Side-chain swaps in a minibinder against cofilin

The target is cofilin: MSLSGVKVAPECLEAFQELKLGKSVRYVVFKMNDTKTEIVVEKKNTDKDYDTFLGELPEKDCRYAIYDFEYNLGEGVRNKICFITWAPDVAPIKSKMVYASSKDTIRRALTGVGSDIQATDFSEVSYESVLEKVTRK

The starting binder is: MERFVIPIAFKGSKKALDFELEPIPGSDKYRLVRMEVYPSPKQMGPPLKLPESDLREIKEAIAEVFNVELN

Folding the sequences together gives this model.
């Protein structure tokens, strides 16, 4: 259980199931509610353009995300669900601490994630960086 | 007493924040017993010697997130 006492809203699991079952959801972005007591869905999107997803990540605050990462190394299309912790260096330290301490609570609820990515700037969540992490296993 | 090791980006790189909390009897608050910051979550090494202003910033965030009584 998270020391911060943060809970996971049921909509987070519902959105994850949509993505996991291939219901066209490409990614889900999660955030803390205003009181930082609950993780909620900020955005679901079907858009396959990876740059659209990168545009969802705030420059100066934290988020979690799941992305159904699609790639092809020449033997057909493959997918791997990625869990992303977005915690940029310039985010308020309280925000970074709440997200870091609550990560296990949401991550454990998301059964079937294939890769975990912790990013502090956009170079760490670039398509190429995520591809390298997904295929290195 | 409970110990926490949290990876956190702070001042240009990921660090490991390692701290211990003790419940205050009769209160819903905690006391910060120990706090150290290490240069990397993967290979912690010796603790960093940070300026007091940085340590205060981290302590204040711990207090707000984990309900710690500051003196």
């Amino acid at each position: 259980m998270s020391l911060s006492g943060v809970k996971v809203a049921p909509e987070c699991l519902e959105a994850f199931q949509e993505l996991k079952l291939g219901k066209s959801v490409r990614y889900v972005v999660f955030k803390m509610n205003d009181t930082k007591t609950e993780i909620v869905v900020e955005k679901k999107n079907t858009d396959k353009d990876y740059d659209t997803f990168l545009g969802e990540l705030p420059e100066k605050d934290c988020r979690y995300a799941i992305y159904d990462f699609e790639y092809n190394l020449g033997e057909g299309v493959r997918n791997k669900i990625c869990f992303i912790t977005w915690a940029p260096d310039v985010a308020p330290i309280k925000s970074k601490m709440v997200y870091a301490s609550s990560k296990d609570t949401i991550r454990r609820a998301l059964t079937g994630v294939g890769s975990d990515i912790q990013a502090t700037d956009f170079s760490e969540v670039s398509y190429e960086s995520v591809l390298e992490k997904v295929t290195r296993k | 007493m409970e110990r926490f090791v949290i990876p956190i980006a702070f001042k240009g790189s990921k660090k490991a924040l390692d701290f211990e909390l003790e419940p205050i009897p009769g209160s819903d608050k905690y006391r910060l017993v120990r706090m150290e910051v290490y240069p990397s979550p993967k290979q912690m090494g010796p603790p960093l010697k940070l300026p007091e202003s940085d340590l205060r910033e981290i302590k204040e965030a711990i207090a707000e997130v984990f309900n710690v009584e500051l003196n």

Every structure and effect on binding described here is a computed estimate, not a measurement.

The first mutant changes binder proline 7 to valine and leucine 17 to glutamine, and the predicted result is a loss of binding relative to the reference, meaning the best design so far. Pro7 only grazes target Ala100 and Gln118, while Leu17 rests on target Met97. The mutant cannot be placed reliably on cofilin. A polar amide may suit methionine poorly, but either swap could be responsible.

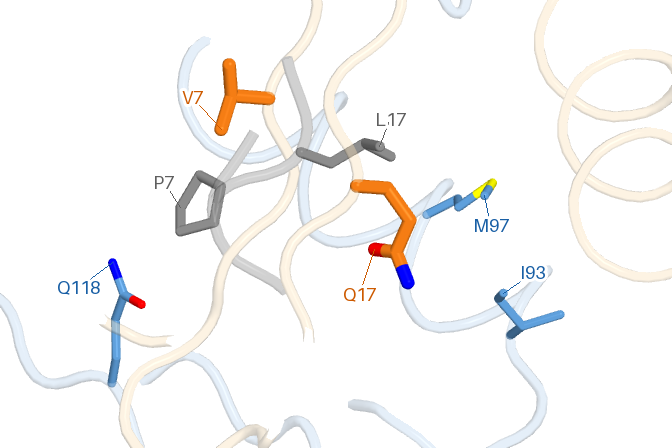
Leucine 17 to glutamine and proline 7 to valine near target Ile93, Met97 and Gln118, with old side chains gray, new ones orange and target residues blue. Here and below, any dashes link polar atoms that lie close in one sampled model; the text goes by what most predictions agree on, which may be fewer bonds.

When lysine 11 is changed to tyrosine, predicted binding holds steady. Both residues form a backbone hydrogen bond to target Asp89, which may explain why the side chain matters little. Binder Ile8 loses contact with target Met97, and the swap is not kept.

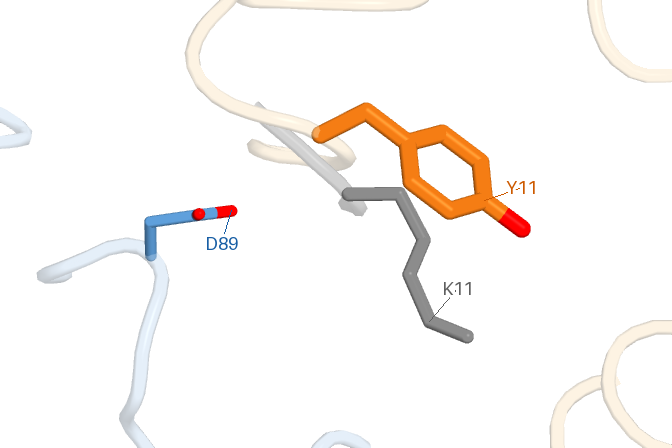
Lysine 11 to tyrosine beside target Asp89.

Changing phenylalanine 4 to lysine and isoleucine 62 to tryptophan appears detrimental to modelled binding. Phe4 lies against target Leu3 and Ile62 against target Met97. The swaps bring charge to one nonpolar contact and bulk to the other, and either might explain why the mutant's position becomes uncertain.

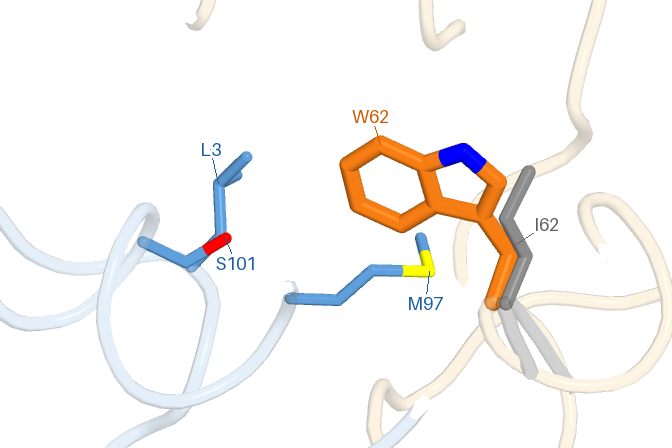
Isoleucine 62 to tryptophan near target Leu3, Met97 and Ser101.

For phenylalanine 10 to methionine with glutamate 64 to arginine, the computed verdict is strongly detrimental. Phe10 covers target Ile93, and Glu64 forms a salt bridge with target Lys94. No dependable complex emerges, plausibly because the ring is gone and a positive charge now faces lysine.

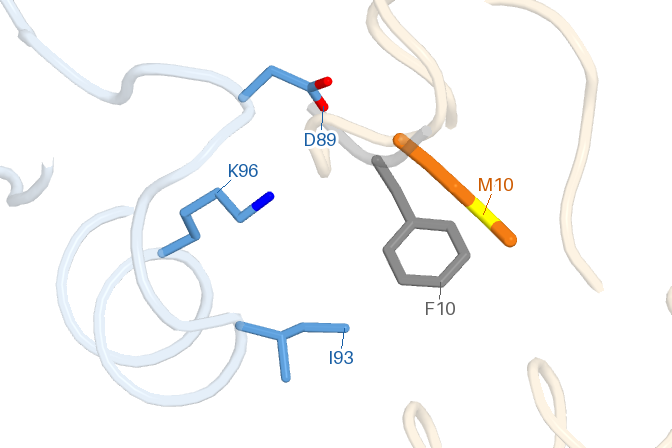
Phenylalanine 10 to methionine, overlaid on the reference pose, with target Asp89, Ile93 and Lys96.

Against the reference, isoleucine 8 to arginine with phenylalanine 66 to isoleucine is expected to lose on binding. Ile8 meets target Lys96 and Met97, while Phe66 spans target Leu3, Met97 and Ser101. Arginine could repel the lysine, and isoleucine has less reach than the ring, but the mutant's contacts are too uncertain to tell.

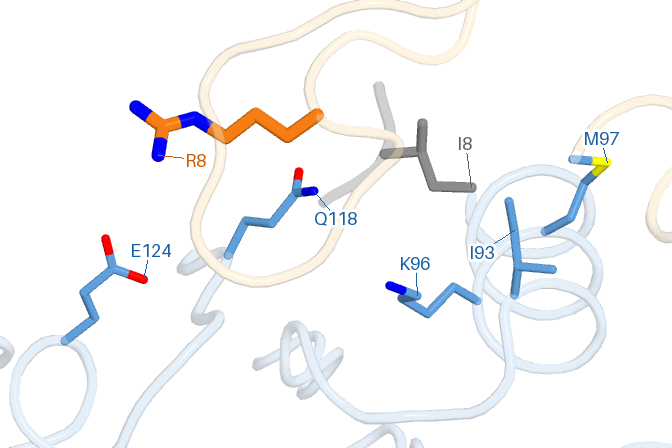
Isoleucine 8 to arginine, overlaid on the reference pose, near target Ile93, Lys96 and Met97.

With proline 7 changed to alanine and isoleucine 58 to lysine, predicted binding is weaker than that of the reference. Ile58, on the binder's helix, presses against target Ile93. The mutant has no convincing placement. Burying a charge there would probably be costly, though the proline swap may contribute.

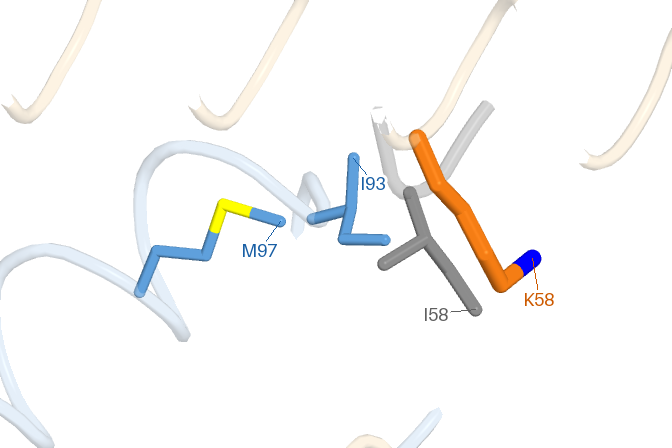
Isoleucine 58 to lysine near target Ile93 and Met97.

Changing valine 68 to alanine gives a large predicted gain over the reference. Neither residue at this loop position touches cofilin consistently. Elsewhere, binder Ile8 and Ala61 lose contact with target Met97 and Ile93 respectively, and binder Lys14 loses its hydrogen bond to the backbone of target Gln118. The contacts do not explain the gain. This mutant becomes the reference.

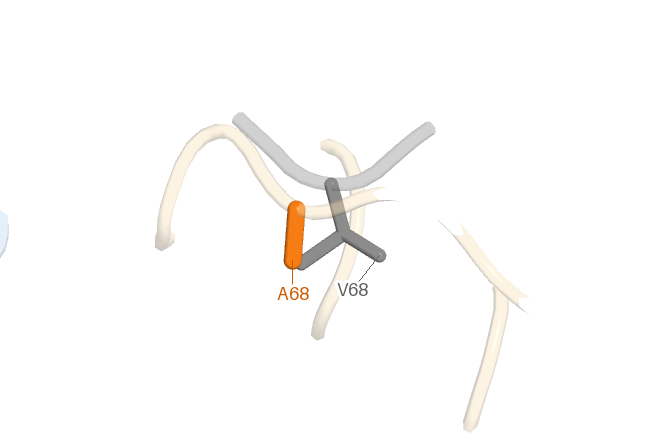
Valine 68 to alanine, with no target residue near enough to show.

When phenylalanine 10 becomes alanine and glutamate 64 becomes histidine, predicted binding declines sharply. Alanine removes the ring that meets target Ile93, and histidine lacks the negative charge that pairs with target Lys94. Either loss could account for the absence of a trustworthy bound structure.

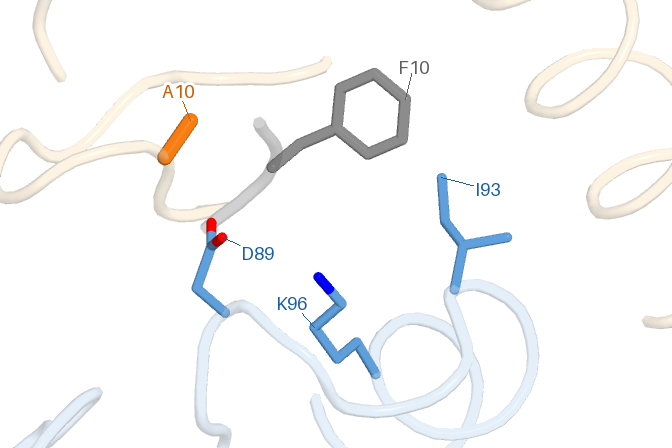
Phenylalanine 10 to alanine, overlaid on the reference pose, with target Asp89, Ile93 and Lys96.

Swapping isoleucine 58 to leucine appears inconsequential for computed binding. Leucine keeps the contact with target Ile93, consistent with a site that accepts similar nonpolar shapes. Binder Pro7 and Lys14 gain contacts with target Gln118, and binder Ile8 regains target Met97, without evident benefit. The reference keeps Ile58.

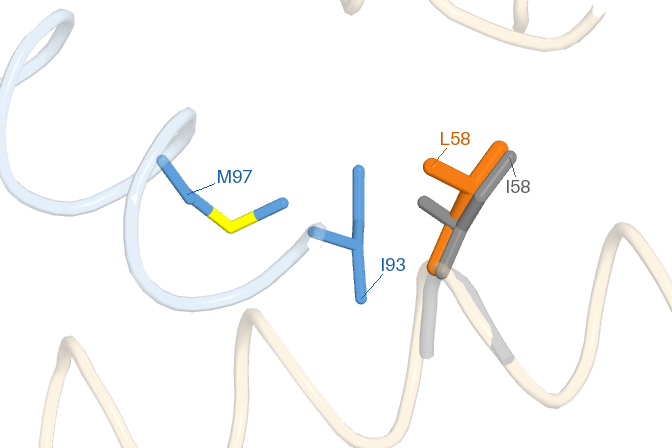
Isoleucine 58 to leucine near target Ile93 and Met97.

Against the reference, phenylalanine 4 to isoleucine with isoleucine 6 to leucine is predicted to win on binding. Position 4 still touches target Leu3. Further along the same strand, Ile6 only brushes target Ala100, whereas Leu6 settles against both Ala100 and Ser101. Binder Ile8 and Leu17 also gain contact with target Met97. Leucine branches farther from the backbone and may reach the target helix more easily, though the swaps are not tested apart. Both enter the reference.

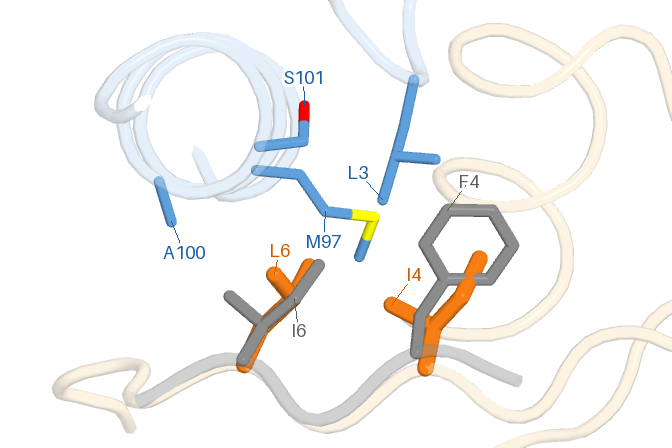
Isoleucine 6 to leucine and phenylalanine 4 to isoleucine with target Leu3, Met97, Ala100 and Ser101.

For leucine 6 to serine with glycine 12 to tyrosine, the modelled verdict is a large loss. Serine is probably too small and polar to replace leucine against target Ala100 and Ser101. Gly12 makes a backbone hydrogen bond to target Asp89, and its loop may need glycine's flexibility. With the mutant's placement in doubt, both explanations remain open.

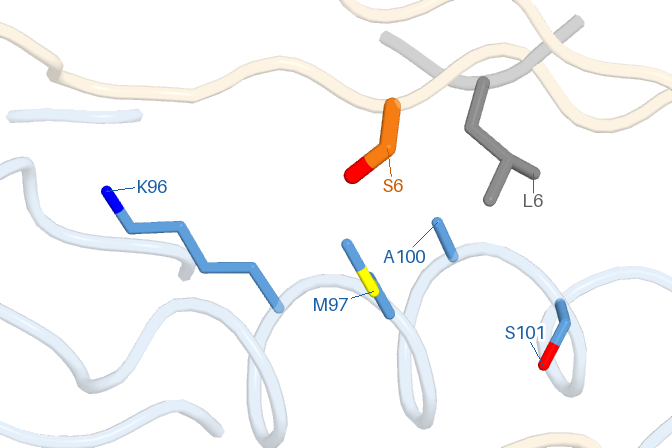
Leucine 6 to serine near target Lys96, Met97, Ala100 and Ser101.

With alanine 9 changed to aspartate and phenylalanine 66 to threonine, expected binding is far weaker. Ala9 fits against target Asp89 and Thr120 and makes a backbone hydrogen bond to target Lys96, so aspartate could put like charges together. Threonine would probably cover less of target Leu3 and Ser101 than Phe66 does. No reliable arrangement is found to distinguish these effects.

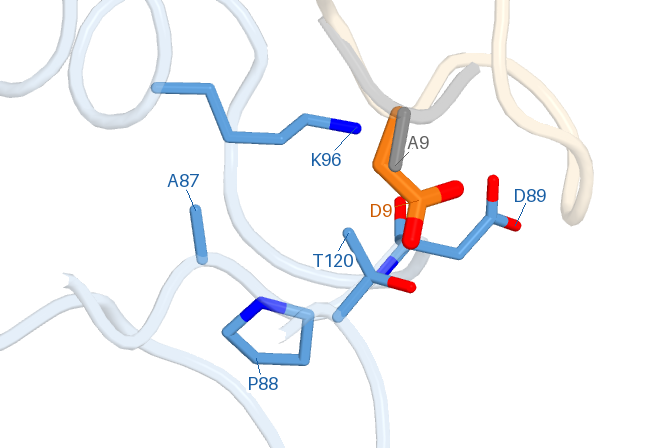
Alanine 9 to aspartate, overlaid on the reference pose, near target Asp89, Lys96 and Thr120.

Changing lysine 14 to histidine results in a predicted loss of binding. Lys14, on the second strand, touches target Thr120. Histidine adds target Gln118, but binder Ala9 loses contact with target Asp89. The ring may disturb the fit nearby, and an added contact need not mean a better design.

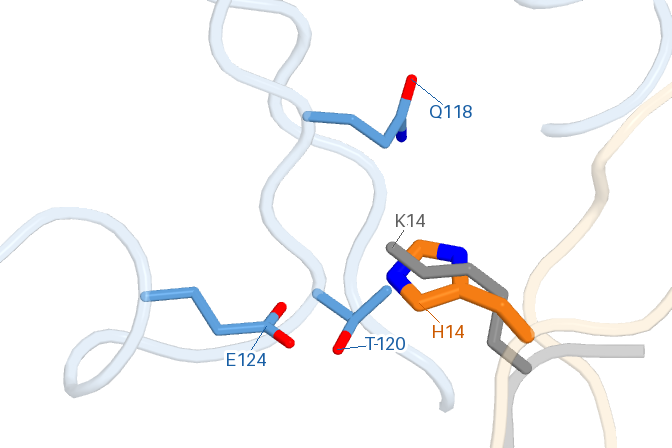
Lysine 14 to histidine near target Gln118, Thr120 and Glu124.

When phenylalanine 10 alone is changed to valine, computed binding declines. The backbone hydrogen bond to target Asp89 survives, but the contact with target Ile93 disappears. This suggests that the ring's reach matters, in keeping with the earlier mutants carrying methionine or alanine here.

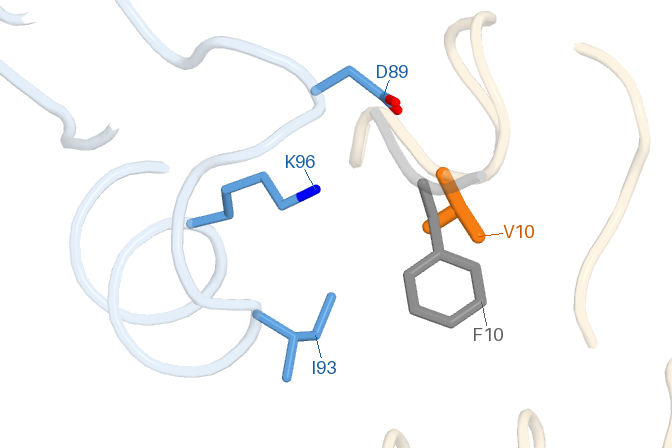
Phenylalanine 10 to valine with target Asp89, Ile93 and Lys96.

Changing isoleucine 4 to methionine and lysine 14 to asparagine appears beneficial to predicted binding. Met4 keeps target Leu3 and extends to Ser101, while Asn14 only skims target Gln118 and Thr120. Binder Glu2 and Tyr30 also close on target Leu3, although binder Glu57 leaves target Ile93. Fuller packing around Leu3 may be the cause, but neither swap can be credited alone. Both are carried into the reference.

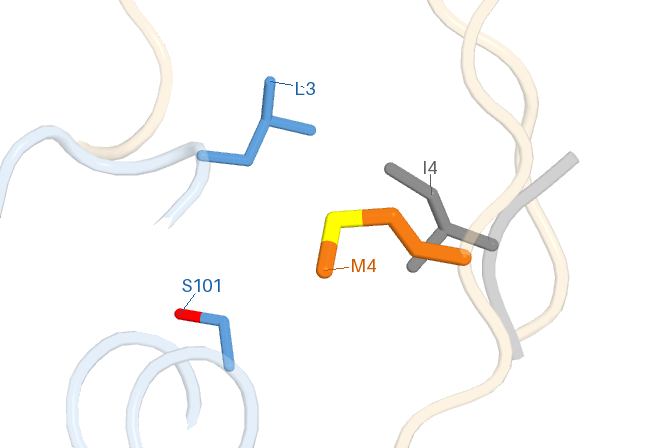
Isoleucine 4 to methionine with target Leu3 and Ser101.

For leucine 21 to threonine with phenylalanine 66 to isoleucine, the computed verdict is severely detrimental. Leu21 scarcely reaches target Leu3, whereas Phe66 lies across target Leu3, Ser4 and Ser101. The mutant finds no well-defined position. Losing the ring is a plausible cause, though threonine might also unsettle the binder's own fold.

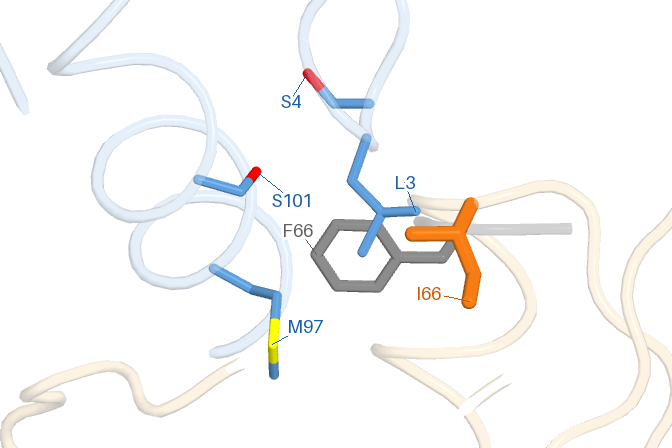
Phenylalanine 66 to isoleucine near target Leu3, Ser4, Met97 and Ser101.

Against the reference, leucine 6 to alanine is expected to lose heavily on binding. Alanine gives up target Ser101 and hardly reaches Ala100. Binder Leu17 and Val65 also part from target Met97, and binder Tyr30 from target Leu3. This single swap suggests that Leu6 helps seat the surrounding interface, which fits the earlier serine mutant too.

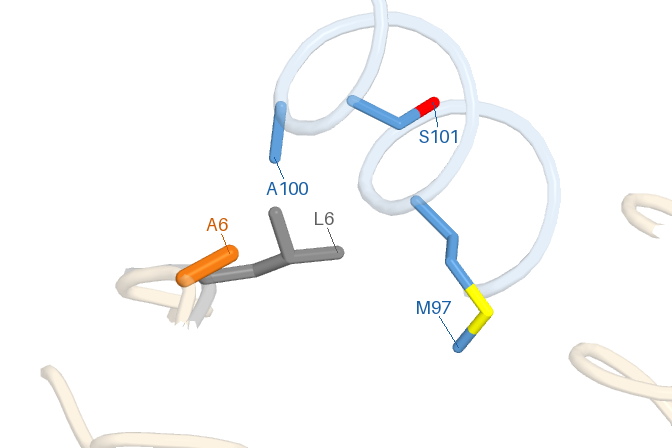
Leucine 6 to alanine near target Met97, Ala100 and Ser101.

The best design overall, predicted to bind far better than the start, carries Met4, Leu6, Asn14 and Ala68: MERMVLPIAFKGSNKALDFELEPIPGSDKYRLVRMEVYPSPKQMGPPLKLPESDLREIKEAIAEVFNAELN

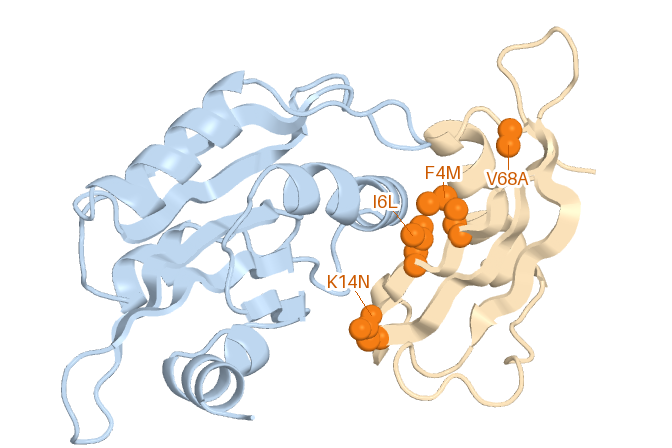
The whole final complex, with cofilin pale blue, the binder pale orange and side chains that differ from the start as orange spheres.

The predictions favor a binder that lays nonpolar side chains over cofilin's helix from Ile93 to Ser101 and over its nearby Leu3. The clearest preferences are leucine at binder position 6 and phenylalanine at 10. Paired swaps give less direct support to methionine at 4, phenylalanine at 66 and aliphatic residues at 8, 17 and 62, while position 58 accepts isoleucine or leucine.

Around this patch, the favored design keeps Glu64 opposite target Lys94, small residues at 9 and 12, and backbone hydrogen bonds from positions 9 to 12 to target Lys96 and Asp89. Alanine is preferred to valine at 68 for reasons the contacts leave open. The predictions argue against shortening Leu6 or Phe10 and against histidine at 14, and more tentatively against charges in the nonpolar patch or like charges facing target Asp89 and Lys94.